# Fitting a nanobody to a histidine phosphatase family protein

The target is a histidine phosphatase family protein from Betaproteobacteria. Its binding site is a largely acidic surface of loops and helices.

Target sequence: MPAPDVVETIVMVRHGEKPMQGLGQLNCQGLNRSLALPKVLQRLYGKPDVIIAPNPAILKSDLGRSYAYVRPLATIEPTAIVNGMPVEVTLGYDDRDGLVDRLLASDLQGKTVYVAWEHRIAEQVAKTLMKRLGTSEDVVPRWGGGDYDSIYVVRVTGVTGQTRTARFAHDHQHLDGVSTRCP

Starting nanobody: QVQLVESGGGLAQAGGSLRLSCAASGRTFIIYRYAWFRQPPGKEREFVAAGSGYGGTTYYADSVKGRFTISRDNAKNTVYLQMNSLKPEDTAVYYCAAKLGGFSRDPEDYDYWGQGTQVTVSS

Structure prediction before any mutation:
């Protein structure tokens, strides 16, 4: 039988729900989603090898004011803590090309990578991965502004120096029903 | 803060090659986007090349595409500009610059700059 292919699994979630004021933070519903997220991700994808979120020092504008962009990091921190892992925060939320390049780096080949990000950039990253690896970006749906529940999954087969391919899957957290009350 | 020091400039013949280096300070190297700019005699500073922190994605001014290659060595905290097929119009002071966040061709978006290194290409 042929040897199994090397497959990297890239799991992208959006940050949790935000307050009306933005603040670069979660609201209480977003916090509750974040606290529930580790069990969902473990069940679907197992333990990650790497967890990535944006560098909070790259400020995000909310309602005309700029804030440390903690929201995606806060979303994935319960997952990182439960797994006993650091979060890689080297790239600003707006660095689409940097994130694509990071996800295709040779040290991530065959790994499970969790990414918590802003939804527009996450969608663009997924599309760029598909296009760069020779697959139609049209398989990646639009990530709507009210959608906190989607999980975009890109599986990259192969290693640097060979033709690599990508498959896209659209999964869901099923966490839209979490409480809006603070824990 | 990051501090940047360029080296590798000098005199070259047309058609020749030079390799510029930009040494960056500290363990914060990976979080910055690095770019090369140049200032030809009597002209404004212009974009030359930029790359991501992880390799792969690169950007070039049209005038240098195919001749110049930007790269980086994260273990040495160093960014390189390999300049091949040099032309007299490549004569300029070359600057390394750094910013947080995504790609930009605009020098005003870069917060940290080296001192510059002179490149002179004779006919």

The target's loops contribute N55, I58, E88 through G92, D94 and D95, and its helices contribute D97, G98, D101, R102 and R132. Numbering is sequential along each chain, without an antibody scheme. All structures and binding effects here are computed, not measured.

## 1. G55R/Y59D

Problem: In CDR2, the nanobody's second binding loop, G55R/Y59D introduces two opposite charges. How does it compare with the start?

Solution: Predicted binding is weaker. Originally, G55 grazes target D101 and Y59 hydrogen-bonds to target D97. The variant has no reliable pose. Aspartate may repel D97, or arginine may strain the loop, but the effects cannot be separated. Neither substitution is kept.

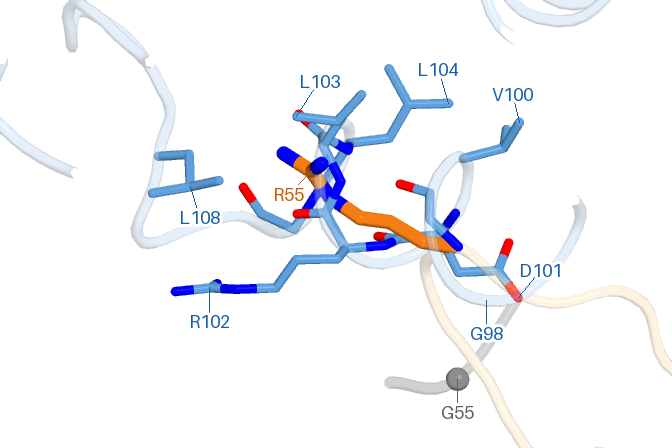
G55R overlaid on the earlier pose near target D101 and R102, with the old residue gray, the new orange and the target blue. Only one of the repeated predictions is pictured each time, with dashes for its possible hydrogen bonds; the description keeps to bonds found in a majority of the models.

## 2. G56K/T57H

Problem: What happens when G56K/T57H enlarges two neighboring CDR2 residues?

Solution: The pair is expected to hurt and is dropped. G56 only brushes target D101, but T57 rests against target D97 and hydrogen-bonds to D101 and R132, with its backbone also bonding to D101. The variant's placement is uncertain, though histidine plausibly fits this network less well than compact threonine.

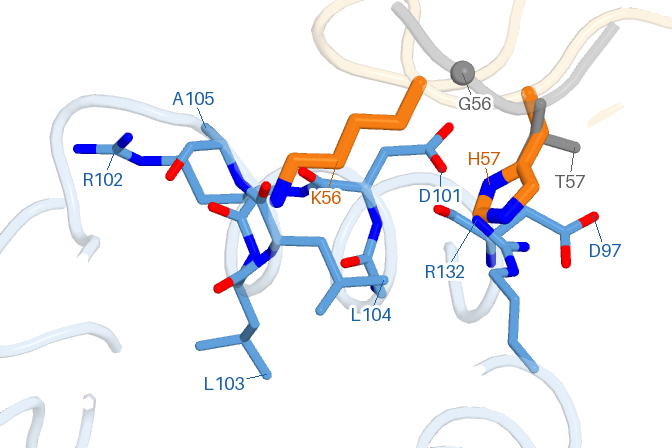
G56K/T57H overlaid on the earlier pose, with target D97, D101 and R132.

## 3. L100M

Problem: In CDR3, L100M trades a branched hydrophobic side chain for a flexible one. Does it matter?

Solution: The substitution is predicted to be harmless, with no clear gain. Both residues lie against target I58, suggesting that either supplies enough nonpolar surface. The start remains the best design so far.

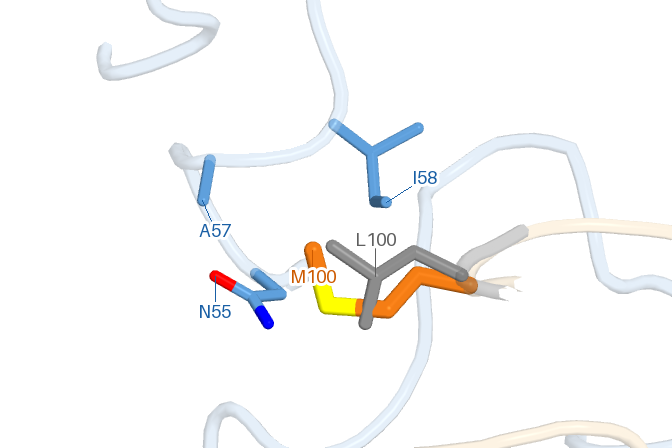
L100M with target N55, A57 and I58.

## 4. I30L/Y54W

Problem: I30L/Y54W shifts a side-chain branch in CDR1 and enlarges a CDR2 aromatic ring. What is the net effect?

Solution: Predicted binding is about the same, and the pair is not adopted. L30 meets target T90 more faintly than I30 does. W54 stays against target D101 and R102 but loses tyrosine's hydrogen bonds to E88 and T90 and its contact with L91. The contacts do not explain why these losses cost so little.

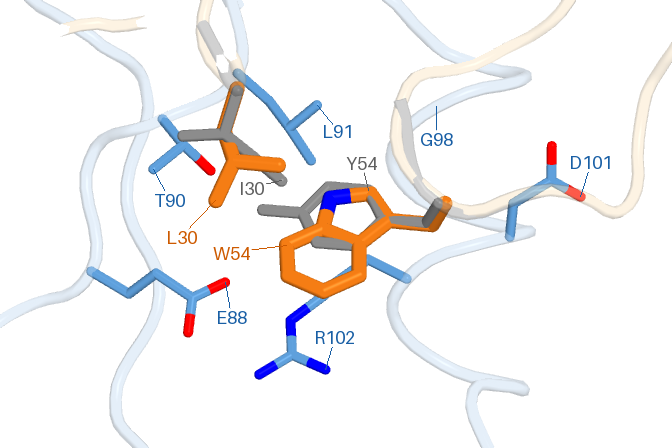
I30L/Y54W with target E88, T90, L91, D101 and R102.

## 5. G55N

Problem: How does a modest polar side chain, G55N, fare in CDR2?

Solution: It comes out behind in the prediction, so glycine stays. G55 scarcely reaches target D101, yet replacing it leaves no dependable pose. Glycine may matter for loop shape, since it allows backbone angles that other residues resist.

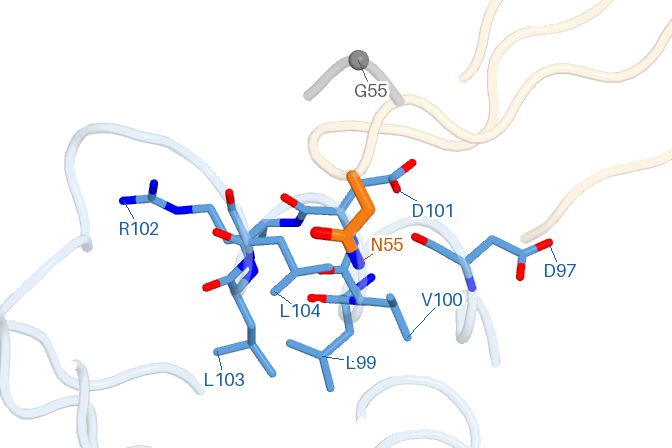
G55N overlaid on the earlier pose, with target D97, D101 and R102.

## 6. G56L

Problem: G56L gives the adjacent CDR2 glycine a hydrophobic side chain. What follows?

Solution: The predicted effect is negative, and G56 is retained. Glycine skims target D101, while the leucine variant cannot be placed with confidence. Leucine may restrict the loop or sit poorly beside a carboxylate.

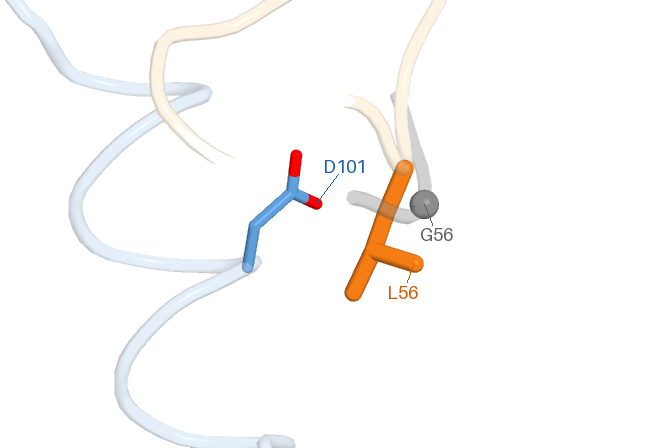
G56L with target D101.

## 7. G53P/L100M

Problem: What does G53P/L100M do by pairing a CDR2 proline with the CDR3 methionine?

Solution: Predicted binding is stronger, making this the best design so far. G53 has no stable target contact, whereas P53 nestles against target L91, and binder Y54 gains packing against target T90. M100 maintains the contact with target I58. Since L100M alone is neutral, proline probably drives the gain, perhaps by adding nonpolar contact while stiffening the loop.

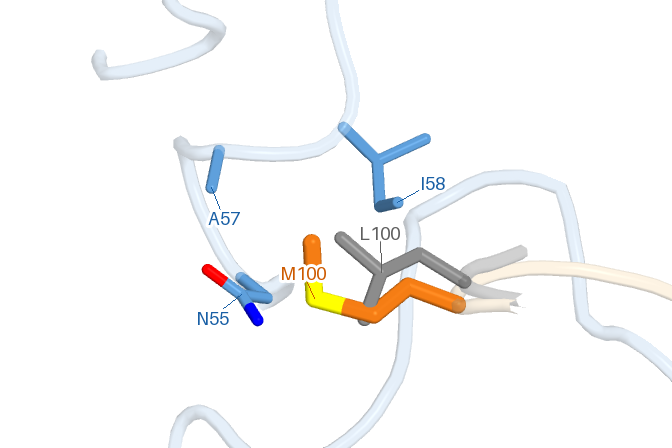
L100M with target N55, A57 and I58.

## 8. T57H/Y59N

Problem: T57H/Y59N adds a ring at one CDR2 position and removes one at another. How does the exchange fare?

Solution: It is predicted to be very harmful and is discarded. T57 links target D97, D101 and R132, and Y59 hydrogen-bonds to D97, but the variant finds no convincing pose. Histidine may crowd this helical patch and asparagine may fall short of it, though neither is tested alone.

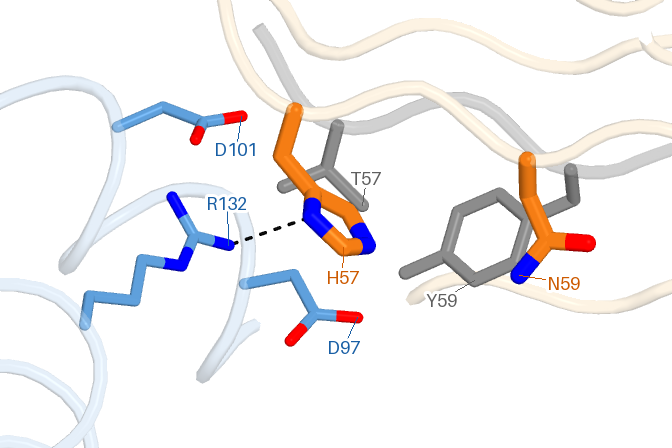
T57H/Y59N with target D97, D101 and R132.

## 9. Y59W

Problem: Y59W keeps this CDR2 position aromatic. What is the result?

Solution: The substitution is expected to hurt, so tyrosine stays. Tryptophan leans on target D97 without reproducing the hydrogen bond. The carboxylate seems to prefer a well-placed hydroxyl to a larger ring.

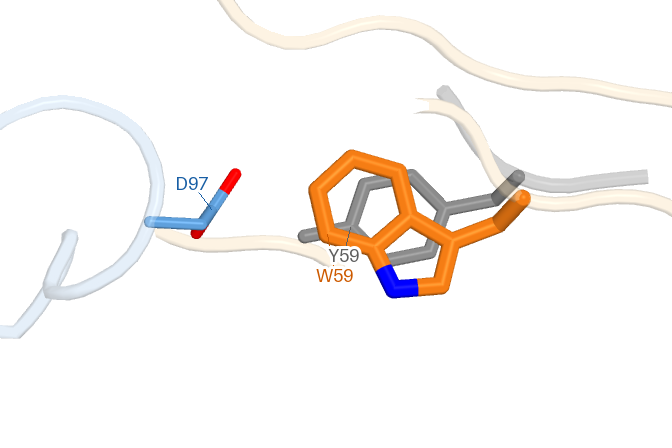
Y59W with target D97.

## 10. G102A/E108A

Problem: G102A/E108A puts two alanines in CDR3, adding a methyl group and removing a negative charge. What changes?

Solution: The variant comes out ahead in the prediction, and both substitutions carry forward. A102 preserves glycine's backbone hydrogen bond to target D94 and also presses against that residue. Binder position 108 has no lasting contact before or after, although losing its charge could ease repulsion from the acidic site. Either substitution could contribute.

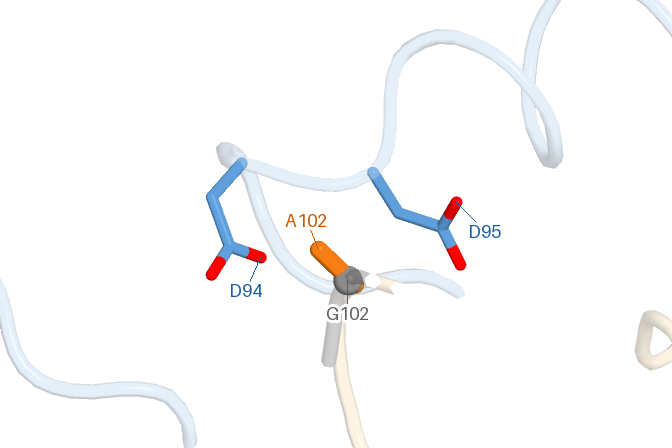
G102A with target D94 and D95.

## 11. I31L

Problem: In CDR1, I31L alters shape while preserving size. Does the prediction shift?

Solution: The predicted effect is positive, and L31 joins the best design so far. Both isomers sit against target T90, while binder I30 loses its own T90 contact. Leucine may settle more comfortably, but the contacts alone do not account for the gain.

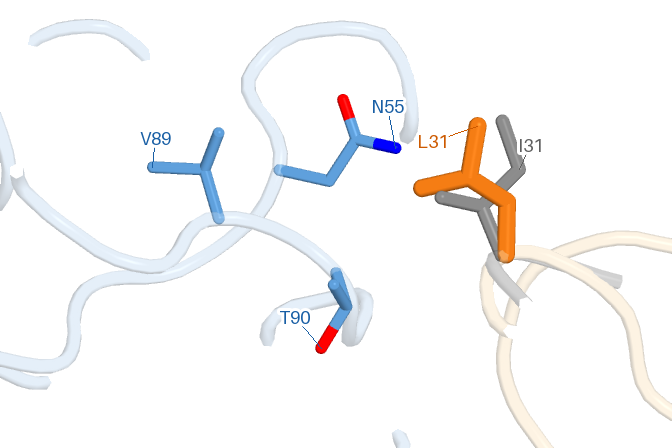
I31L with target N55, V89 and T90.

## 12. G55L

Problem: How does CDR2 respond to the nonpolar substitution G55L?

Solution: Predicted binding is much weaker, and glycine remains. Both residues make only glancing contact with target D101, so contacts offer no explanation. With charged, polar and nonpolar replacements all appearing in poorer variants, a backbone preference for glycine is plausible.

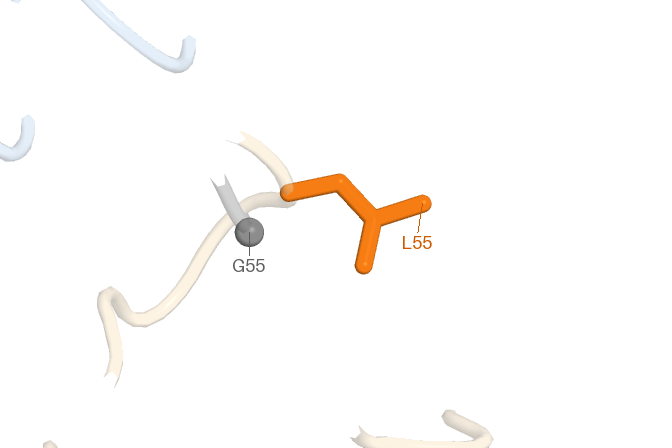
G55L, with no target residue near enough to draw.

## 13. G56R/A102G

Problem: G56R/A102G adds a positive charge to CDR2 and restores a CDR3 glycine. Where does it land?

Solution: It falls far behind in the prediction and is set aside. Despite its complementary charge, R56 merely grazes target D101, as glycine does. Binder G102 holds the backbone hydrogen bond to target D94 but loses alanine's packing. That loss and strain in CDR2 could both contribute.

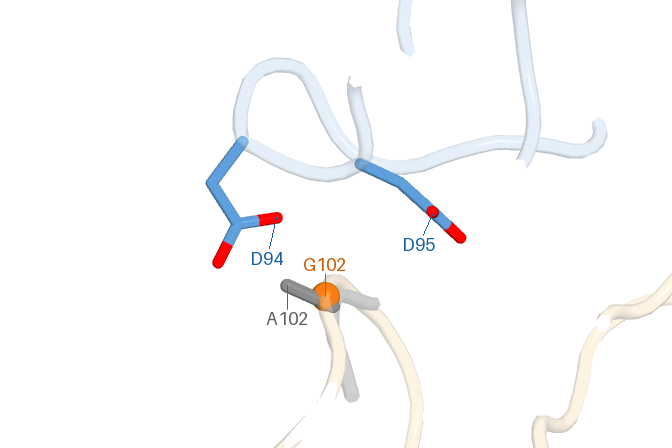
A102G with target D94 and D95.

## 14. P53H/A102N

Problem: P53H/A102N brings hydrogen-bonding side chains to CDR2 and CDR3. What is their effect?

Solution: The pair is expected to hurt greatly and is not kept. H53 retains proline's contact with target L91, reaches T90 and hydrogen-bonds to D95. Binder N102 still lies against target D94, with a hydrogen bond to D94's backbone replacing the one from alanine's backbone. These richer contacts do not explain the decline. Crowding or lost rigidity might.

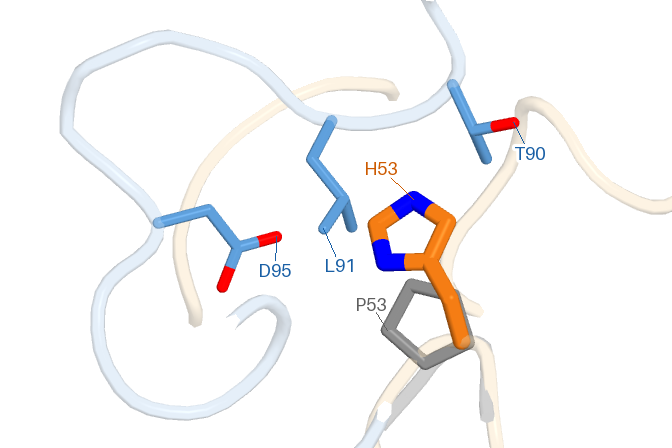
P53H with target T90, L91 and D95.

## 15. A102G

Problem: What does the CDR3 reversion A102G do by itself?

Solution: It is predicted to be harmful, so alanine stays. The backbone hydrogen bond to target D94 survives while the packing disappears, which supports a role for the methyl group. The larger decline in variant 13 suggests that G56R carries its own cost.

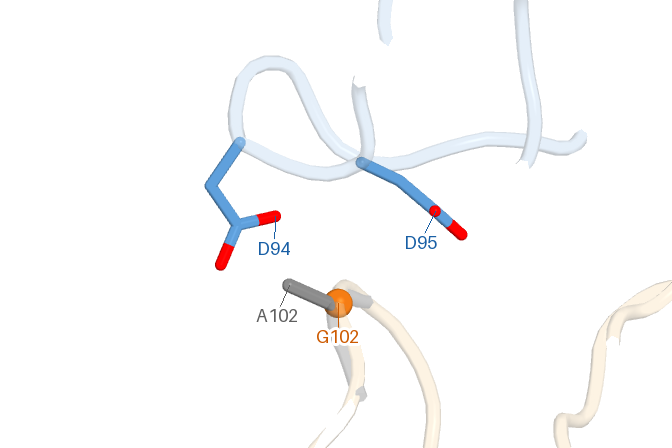
A102G with target D94 and D95.

## What this target wants from a binder

The best design overall is variant 11, carrying I31L/G53P/L100M/G102A/E108A. Its predicted binding is much stronger than the starting design's, with moderate confidence in the modelled interface.

Final sequence: QVQLVESGGGLAQAGGSLRLSCAASGRTFILYRYAWFRQPPGKEREFVAAGSPYGGTTYYADSVKGRFTISRDNAKNTVYLQMNSLKPEDTAVYYCAAKMGAFSRDPADYDYWGQGTQVTVSS

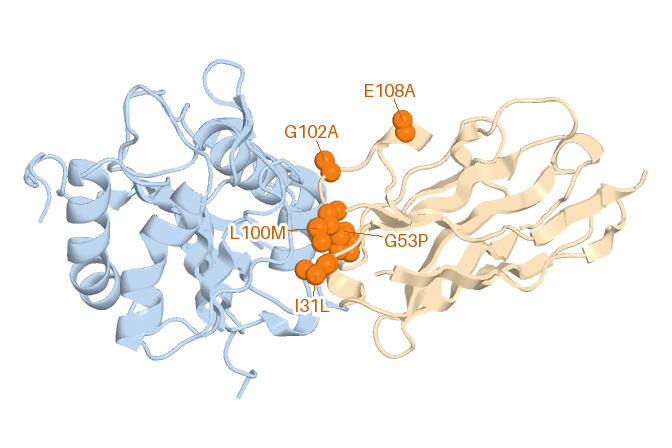
The final complex, with the target pale blue, the binder pale orange and side chains that differ from the start as orange spheres.

The predictions favor well-placed polar partners for the target's acids. Binder R33 forms a salt bridge with target D95, and binder S52 hydrogen-bonds to target D101, though neither is varied. Binder T57 and Y59 supply hydroxyl groups to the target's D97, D101 and R132 patch. Binder position 54 accepts tyrosine or, alongside I30L, tryptophan against target D101 and R102.

Around this core, the predictions favor modest nonpolar side chains on the binder: L31 against target T90, P53 against target L91, leucine or methionine at 100 against target I58, and A102 against target D94. They disfavor replacing binder G55 or G56, giving up Y59's hydrogen bond, and the tested combinations with histidine at 53 or 57.